# Supplementary Note: Side-chain changes in a minibinder against a ribonuclease inhibitor-like protein

The most distinctive feature of this site is a tryptophan on a loop near the start of the target chain, a broad aromatic surface that a binder can cover. The target is ribonuclease inhibitor-like isoform X1 from the grass carp, *Ctenopharyngodon idella*. The binder is a 90-residue, four-helix minibinder. Structures and outcomes alike were computed, not measured in any binding experiment.

Target sequence: MRLEWCSLTGQCCEIVASVLQSSNSRLIELDMSYNNIWDSGVKLLSDGLMSPNCQLEILRLSGCKVANEGCIYLASALRSNPSHLRELELTCNLLGESGVKMFSDLLNDPNCSLNKLEYVEK

Starting binder sequence: SPSSAESLKAFEKFLAKQKSPREAILAMVERAKAALAKLEAKGDPADAQKIDHLKNMIEFDEKLAAKGPKKLSPSQRRALKFLFDLIGKV

Predicted structure:
Amino acid sequence: MRLEWCSLTGQCCEIVASVLQSSNSRLIELDMSYNNIWDSGVKLLSDGLMSPNCQLEILRLSGCKVANEGCIYLASALRSNPSHLRELELTCNLLGESGVKMFSDLLNDPNCSLNKLEYVEK
Amino acid sequence: SPSSAESLKAFEKFLAKQKSPREAILAMVERAKAALAKLEAKGDPADAQKIDHLKNMIEFDEKLAAKGPKKLSPSQRRALKFLFDLIGKV
């Protein structure tokens, strides 16, 4: 599903999270890049990622105004549901070293599917 | 507005003219700065999100160029394509 640069709102993040939680969810790749969803929108998406029905393998959130709190929400969701997401793209966000460190344990965990994290430090 | 196929063709033609990934990034930064200056001079509040995206992507691309990449990764190519399209809407 590609929703790049669509002027999406927090309300749209609720709808996307609902799709990820659906018992019929078959969504494997989601690109919401270049939408100002902020950490609050990331929190809603993270609720979807925690669902046992979520099959998402690739998530792209480049240029989405994701900061350190958004990284906390994402890392927490992936700890709760580590089996599916393989690739996370966070380029062009306001991340510092501390935001990225939250994924280090997950990248090193053999039980976690996450093996590709893309970002650039400020 | 051009079709997505026409936009992709124009972007690939732009990239093909560049001598290196670093020069492609720097050429895009120069175009992005010109677009930013044009929007800031206009002063339309409706352009606030475009201005914000241009500033963020200029900062990202300047840091990337300074690292001197040997090739553009798929994510870097996606970022440049979006910047190319954003500039084309200015």

The tryptophan is target W5. In the starting model, binder F82, L86 and K89 on helix 4 lay against it. Binder H53 and M57 on helix 3 covered target Y34, and D52 formed a salt bridge with target K65. F60 sat among target T91, C92 and V120, while the N56 side chain hydrogen-bonded to the backbone of C92. On helix 4, S75 met target E89 and E118, and R78 paired with E89 despite having target R60 close by. Each variant below was built on the running best, which at first was this starting design.

## 1. M57H/K67Q

Both mutations were on helix 3. In the M57H/K67Q variant, recognition of the target was predicted to be better, and it became the running best. M57 had lain against target Y34; H57 lay against C92 instead. Q67 kept the slight contact K67 had made with V120 and added one with E121. Binder S73, itself unchanged, gained a hydrogen bond to E118. That added polar contact may have helped, but the two mutations cannot be separated.

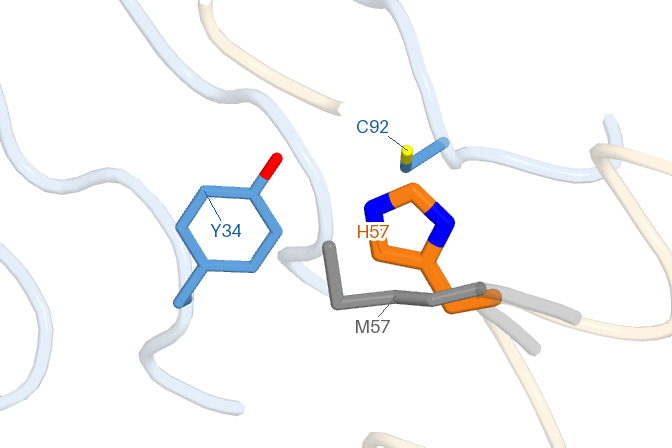
Close-up of M57H beside target Y34 and C92, with the old side chain in gray, the new one in orange and target residues in blue. These views use one predicted model apiece and draw its polar contacts as dashes; only those that persist from model to model count as bonds in the text.

## 2. F60M/R78G

F60M was on helix 3 and R78G on helix 4. Bottom line on F60M/R78G: far poorer predicted binding, so the running best was kept. F60 had filled a patch formed by target T91, C92 and V120, and R78 had formed salt bridges with E87 and E89. The variant had no placement that could be trusted, so its new contacts cannot be read. A likely reason is that methionine lacks the aromatic ring and glycine has no charge to offer the glutamates.

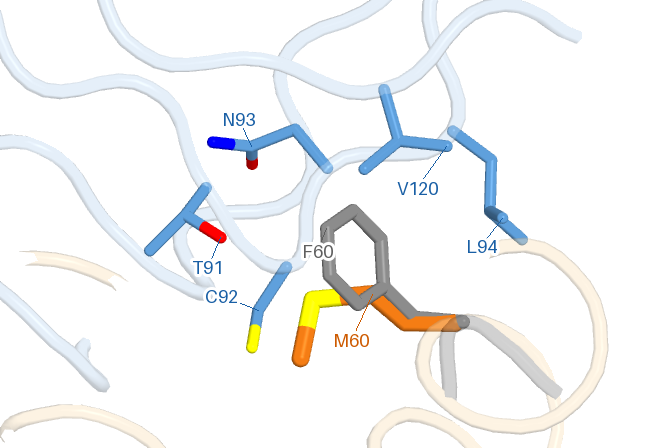
Close-up of F60M, laid onto the earlier design's pose, with target T91, C92, N93, L94 and V120.

## 3. A34E/Q49N

A34E was on helix 2, away from the target, and Q49N on helix 3. Affinity for the target after A34E/Q49N was predicted to be improved, and the variant became the running best. Q49 had hydrogen-bonded to target S7; N49 lay against W5 instead. H53 lost its hydrogen bond to the backbone of Y34, and residue 34 of the binder had no steady target contact before or after. With two hydrogen bonds lost and one packing contact gained, the contacts do not clearly explain the improvement.

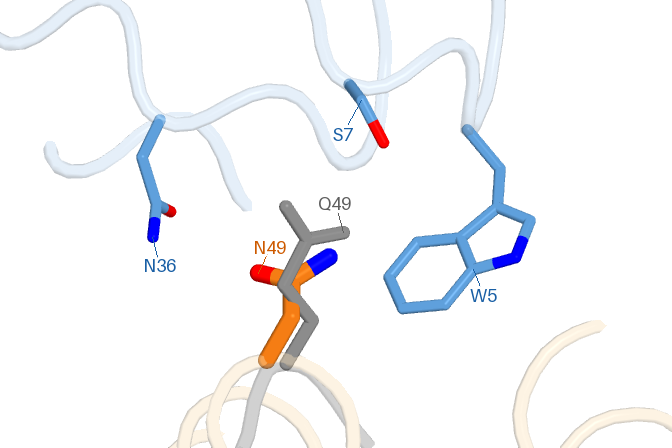
Close-up of Q49N with target W5, S7 and N36.

## 4. R22K/Q76M

R22K was on helix 2 and Q76M on helix 4. The binder with R22K/Q76M was expected to bind the target more avidly than the running best, and it took that place. Residue 22 had no steady target contact as arginine or as lysine, and the swap kept its positive charge. Q76 had also made no steady contact, whereas M76 lightly touched target T91. H53 gained a hydrogen bond to N36. These small additions may have contributed, though neither mutation was tested alone.

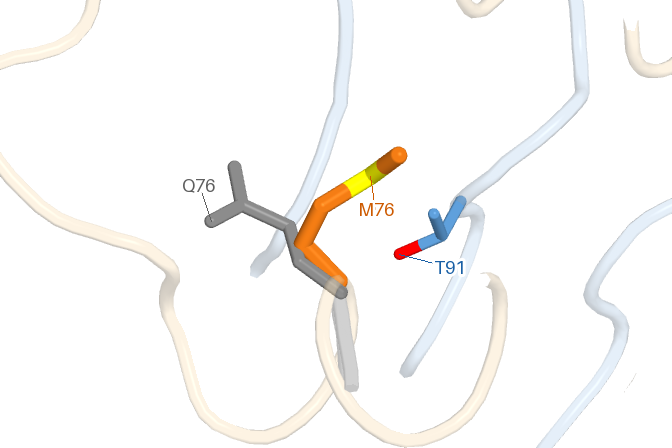
Close-up of Q76M with target T91.

## 5. K50Y/F82W

K50Y was on helix 3 and F82W on helix 4, both at the tryptophan patch. For the K50Y/F82W variant, the predicted binding affinity declined sharply, and the running best was retained. K50 had lain against target W5, and F82 against W5 and Y34. No reliable pose emerged for the variant. Both replacements were bulkier aromatics, so crowding around W5 is a plausible cause.

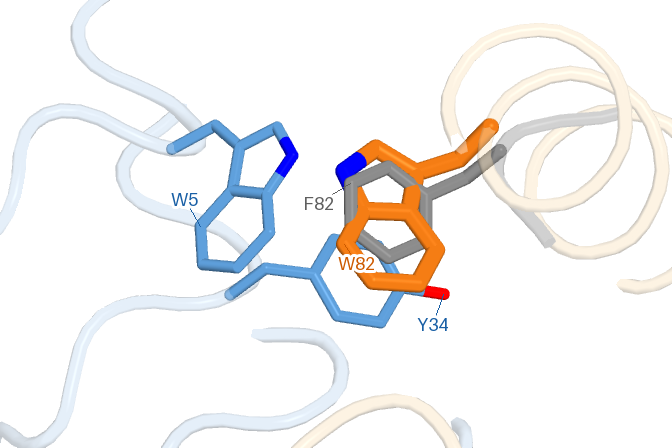
Close-up of F82W with target W5 and Y34.

## 6. D52E/E59I

Both mutations were on helix 3. D52E/E59I was predicted to be a severe downgrade to binding, and it was not carried forward. E52 kept the salt bridge with target K65 but lost the hydrogen bond D52 had made to N36. I59 lost the contact E59 had made with L94. Nearby, H53 lost its hydrogen bond to N36, S75 lost one to T91, and F60 no longer lay against T91. The longer glutamate may have suited this spot less well, since keeping the charge did not keep the surrounding contacts.

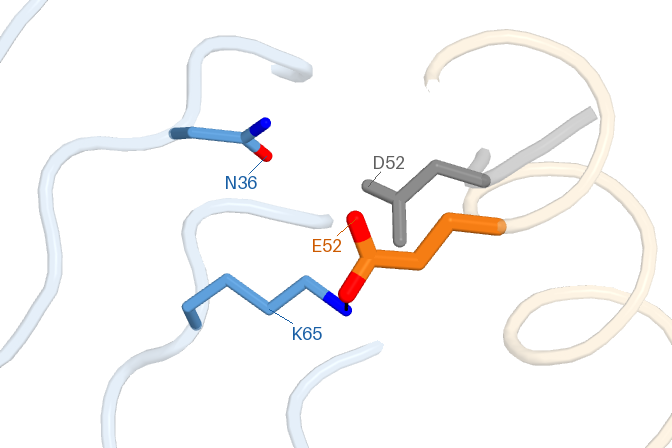
Close-up of D52E with target N36 and K65.

## 7. R78K/F82L

These mutations sat one helical turn apart on helix 4. In the R78K/F82L variant, recognition of the target was predicted to be much poorer, and the running best stood. R78 had formed a salt bridge with target E89 while lying close to the like-charged R60. F82 had lain against W5 and Y34. The variant could not be placed with confidence. Lysine preserved the positive charge, so the loss of the aromatic ring at 82 may have mattered, but the pair leaves this open.

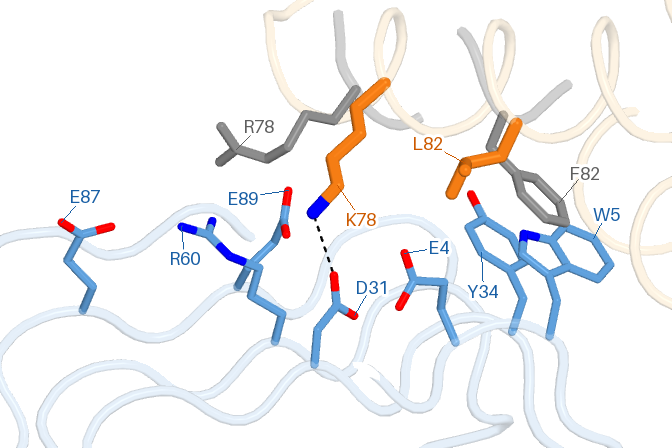
Close-up of R78K and F82L with target E4, W5, D31, Y34, R60, E87 and E89.

## 8. F60R/R78A

F60R was on helix 3 and R78A on helix 4. Bottom line on F60R/R78A: far poorer predicted binding, with the running best unchanged. F60 by now lay against target T91, C92, L94 and V120, and R78 still paired with E89. No dependable pose was found for the variant. The pair put a charge into a largely nonpolar patch and removed one facing a glutamate, which plausibly hurt on both counts.

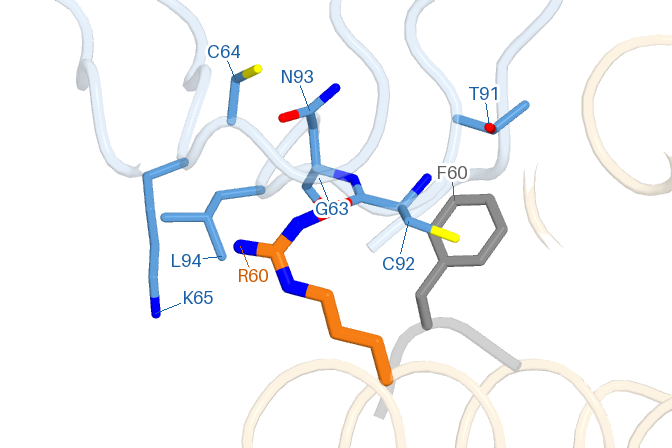
Close-up of F60R with target G63, C64, K65, T91, C92, N93 and L94.

## 9. F60H/F82W

F60H was on helix 3 and F82W on helix 4. Affinity for the target after F60H/F82W was predicted to be reduced, so the variant was set aside. The H60 side chain gained a hydrogen bond to the backbone of target C92 and still met C92 and V120, but contact with T91 and L94 was lost. W82 kept both W5 and Y34. Elsewhere, K50 came away from W5, and D52 lost its hydrogen bond to N36. Histidine is smaller and more polar than phenylalanine, which may explain the thinner coverage around residue 60.

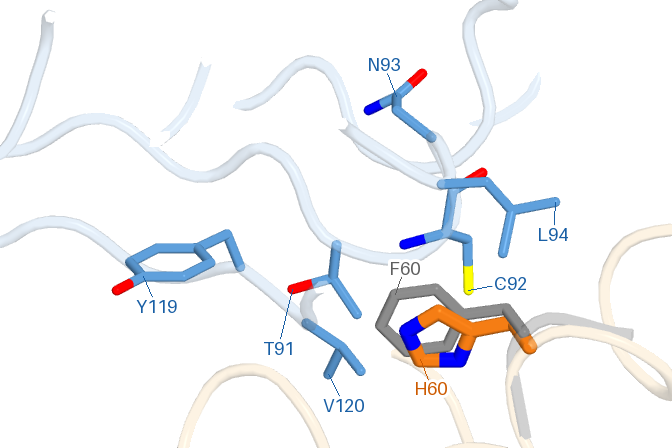
Close-up of F60H with target T91, C92, N93, L94, Y119 and V120.

## 10. S73K/S75H

S73K was on the loop before helix 4 and S75H at the start of that helix. The binder with S73K/S75H was expected to bind the target about as avidly as the running best, which was not replaced. K73 lost the hydrogen bond S73 had made to target E118. H75 kept the contacts of S75 with E89 and E118 and its hydrogen bonds to T91 and E118, and it also reached Y119. The loss at one position and the gain at the other may have offset each other.

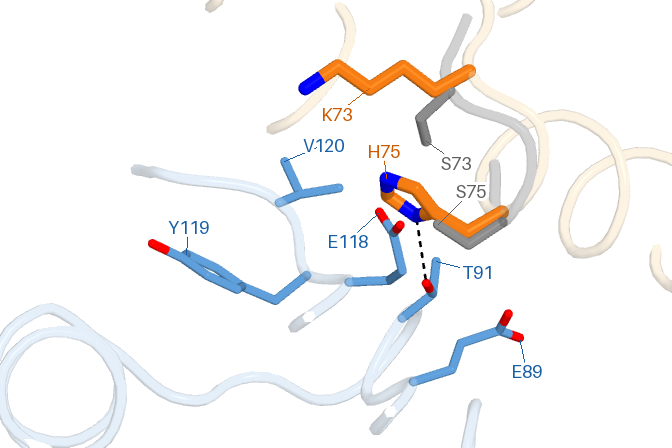
Close-up of S75H and S73K with target E89, T91, E118, Y119 and V120.

## 11. S75N/F82L

Both mutations were on helix 4. For the S75N/F82L variant, the predicted binding affinity declined steeply, and the running best was kept. S75 had hydrogen-bonded to target T91 and E118, and F82 had covered W5 and Y34. The variant gave no trustworthy pose. Asparagine can still hydrogen-bond, so the missing ring at 82 is one possible cause, though not an isolated one.

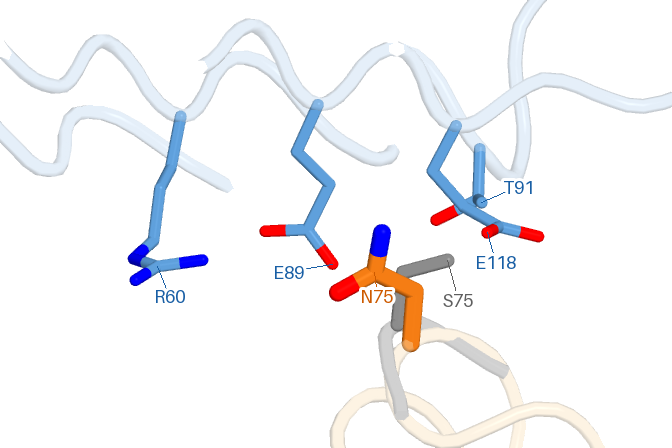
Close-up of S75N with target R60, E89, T91 and E118.

## 12. F60H/A79Y

F60H was on helix 3 and A79Y on helix 4. F60H/A79Y was predicted to be a large downgrade to binding, and the running best remained in place. F60 had lain against target T91, C92, L94 and V120, while A79 made only slight contact with Y34, T91 and C92. The variant had no pose worth trusting. Tyrosine is far bulkier than alanine and may not have fitted so close to the target.

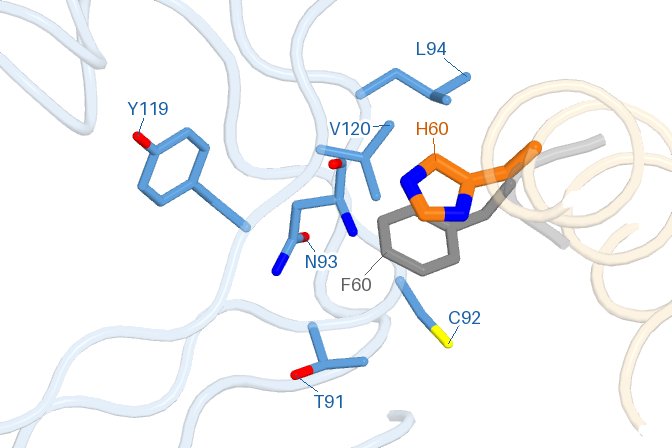
Close-up of F60H, laid onto the earlier design's pose, with target T91, C92, N93, L94, Y119 and V120.

## 13. E59D/Q67M

Both mutations were on helix 3. In the E59D/Q67M variant, recognition of the target was predicted to be poorer, and it was not adopted. D59 met target L94 only slightly, where E59 had lain firmly against it, and F60 lost L94 as well. M67 made a fuller contact with V120 but gave up E121. The shorter aspartate probably reached L94 less well, and the added contact with V120 did not make up the difference.

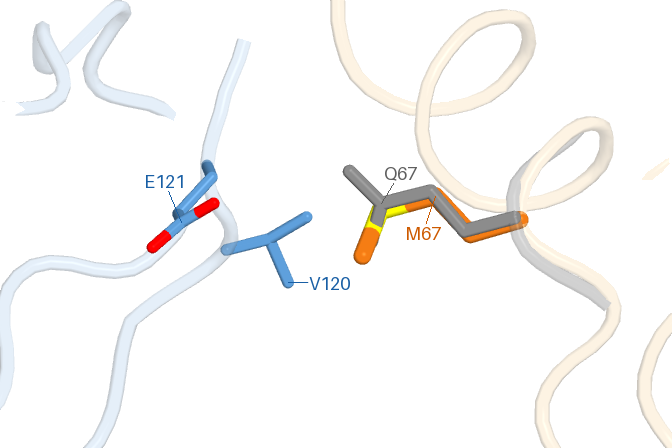
Close-up of Q67M with target V120 and E121.

## 14. K63Q/S75E

K63Q was on helix 3 and S75E on helix 4. Bottom line on K63Q/S75E: far poorer predicted binding, and no change to the running best. K63 had made only a slight contact with target L94, whereas S75 had lain against E89 and E118 and hydrogen-bonded to T91 and E118. No credible pose was obtained. Glutamate at 75 would place a negative charge beside two target glutamates, so repulsion is a likely contributor.

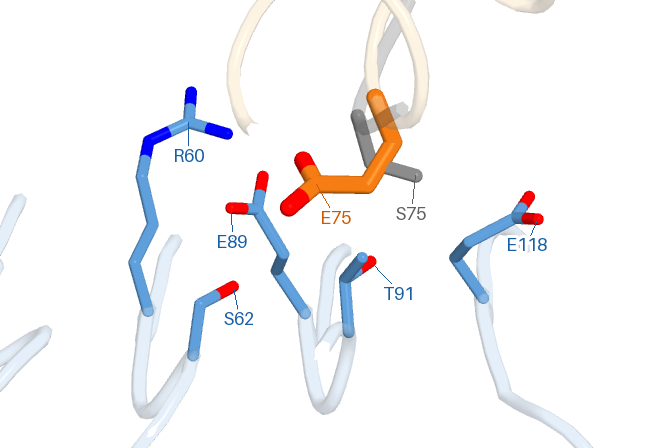
Close-up of S75E, laid onto the earlier design's pose, with target R60, S62, E89, T91 and E118.

## 15. M76A/F82W

Both mutations were on helix 4. Affinity for the target after M76A/F82W was predicted to be reduced, leaving the running best as it was. A76 lost the light touch M76 had made on target T91. W82 still met W5 and Y34, but L86 no longer lay against W5. The larger tryptophan may have displaced its neighbor, though the contacts do not prove it.

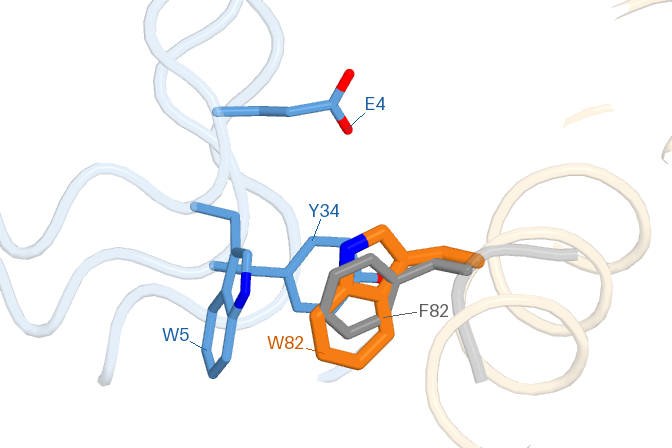
Close-up of F82W with target E4, W5 and Y34.

## 16. H53Q/F60D

Both mutations were on helix 3. The binder with H53Q/F60D was expected to bind the target far less avidly than the running best, and it was rejected. H53 had lain against target W5 and Y34 and hydrogen-bonded to N36, and F60 had covered T91, C92, L94 and V120. The variant lacked a reliable pose. Aspartate is small and charged, a poor match for that largely nonpolar patch.

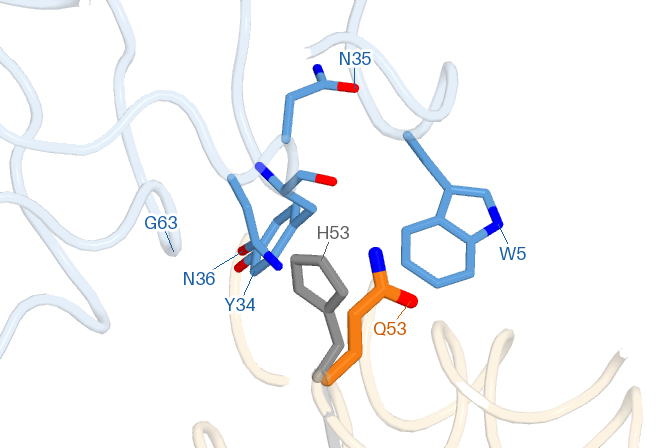
Close-up of H53Q, laid onto the earlier design's pose, with target W5, Y34, N35, N36 and G63.

## Overall best design

The overall best was the R22K/Q76M variant, which also carried M57H, K67Q, A34E and Q49N. Its predicted binding was far better than that of the starting design, and its modelled interface was confident.

Final binder sequence: SPSSAESLKAFEKFLAKQKSPKEAILAMVERAKEALAKLEAKGDPADANKIDHLKNHIEFDEKLAAQGPKKLSPSMRRALKFLFDLIGKV

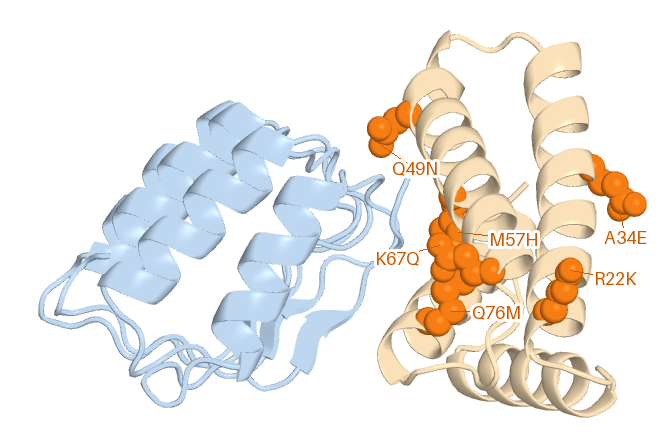
The whole final complex, with the target in pale blue, the binder in pale orange and the side chains that differ from the start as orange spheres.

## What this target wants from a binder

The predictions favor an aromatic side chain at binder 82, covering target W5 and Y34, with L86 and N49 also against W5. Phenylalanine was the best residue tried at 82: every variant with leucine or tryptophan there ranked lower, although each carried a second mutation.

At binder 60, the predictions favor a large, nonpolar aromatic against T91, C92, L94 and V120. Methionine, histidine, arginine and aspartate all appeared in poorer variants, again never alone.

Charge should complement the target. Aspartate at 52 suits K65 and N36, and arginine at 78 suits E89; glycine, alanine and lysine at 78 all appeared in much poorer pairs. Near E89 and E118, a small or neutral hydrogen-bonding residue at 75 looks suitable. Serine served well and histidine was tolerated, but added negative charge is best avoided.

H53, N56 and E59 complete the helix 3 surface through N36, the C92 backbone and L94. The predictions favor leaving H53 and E59 as they are, though their replacements were tested only in pairs; N56 was never varied.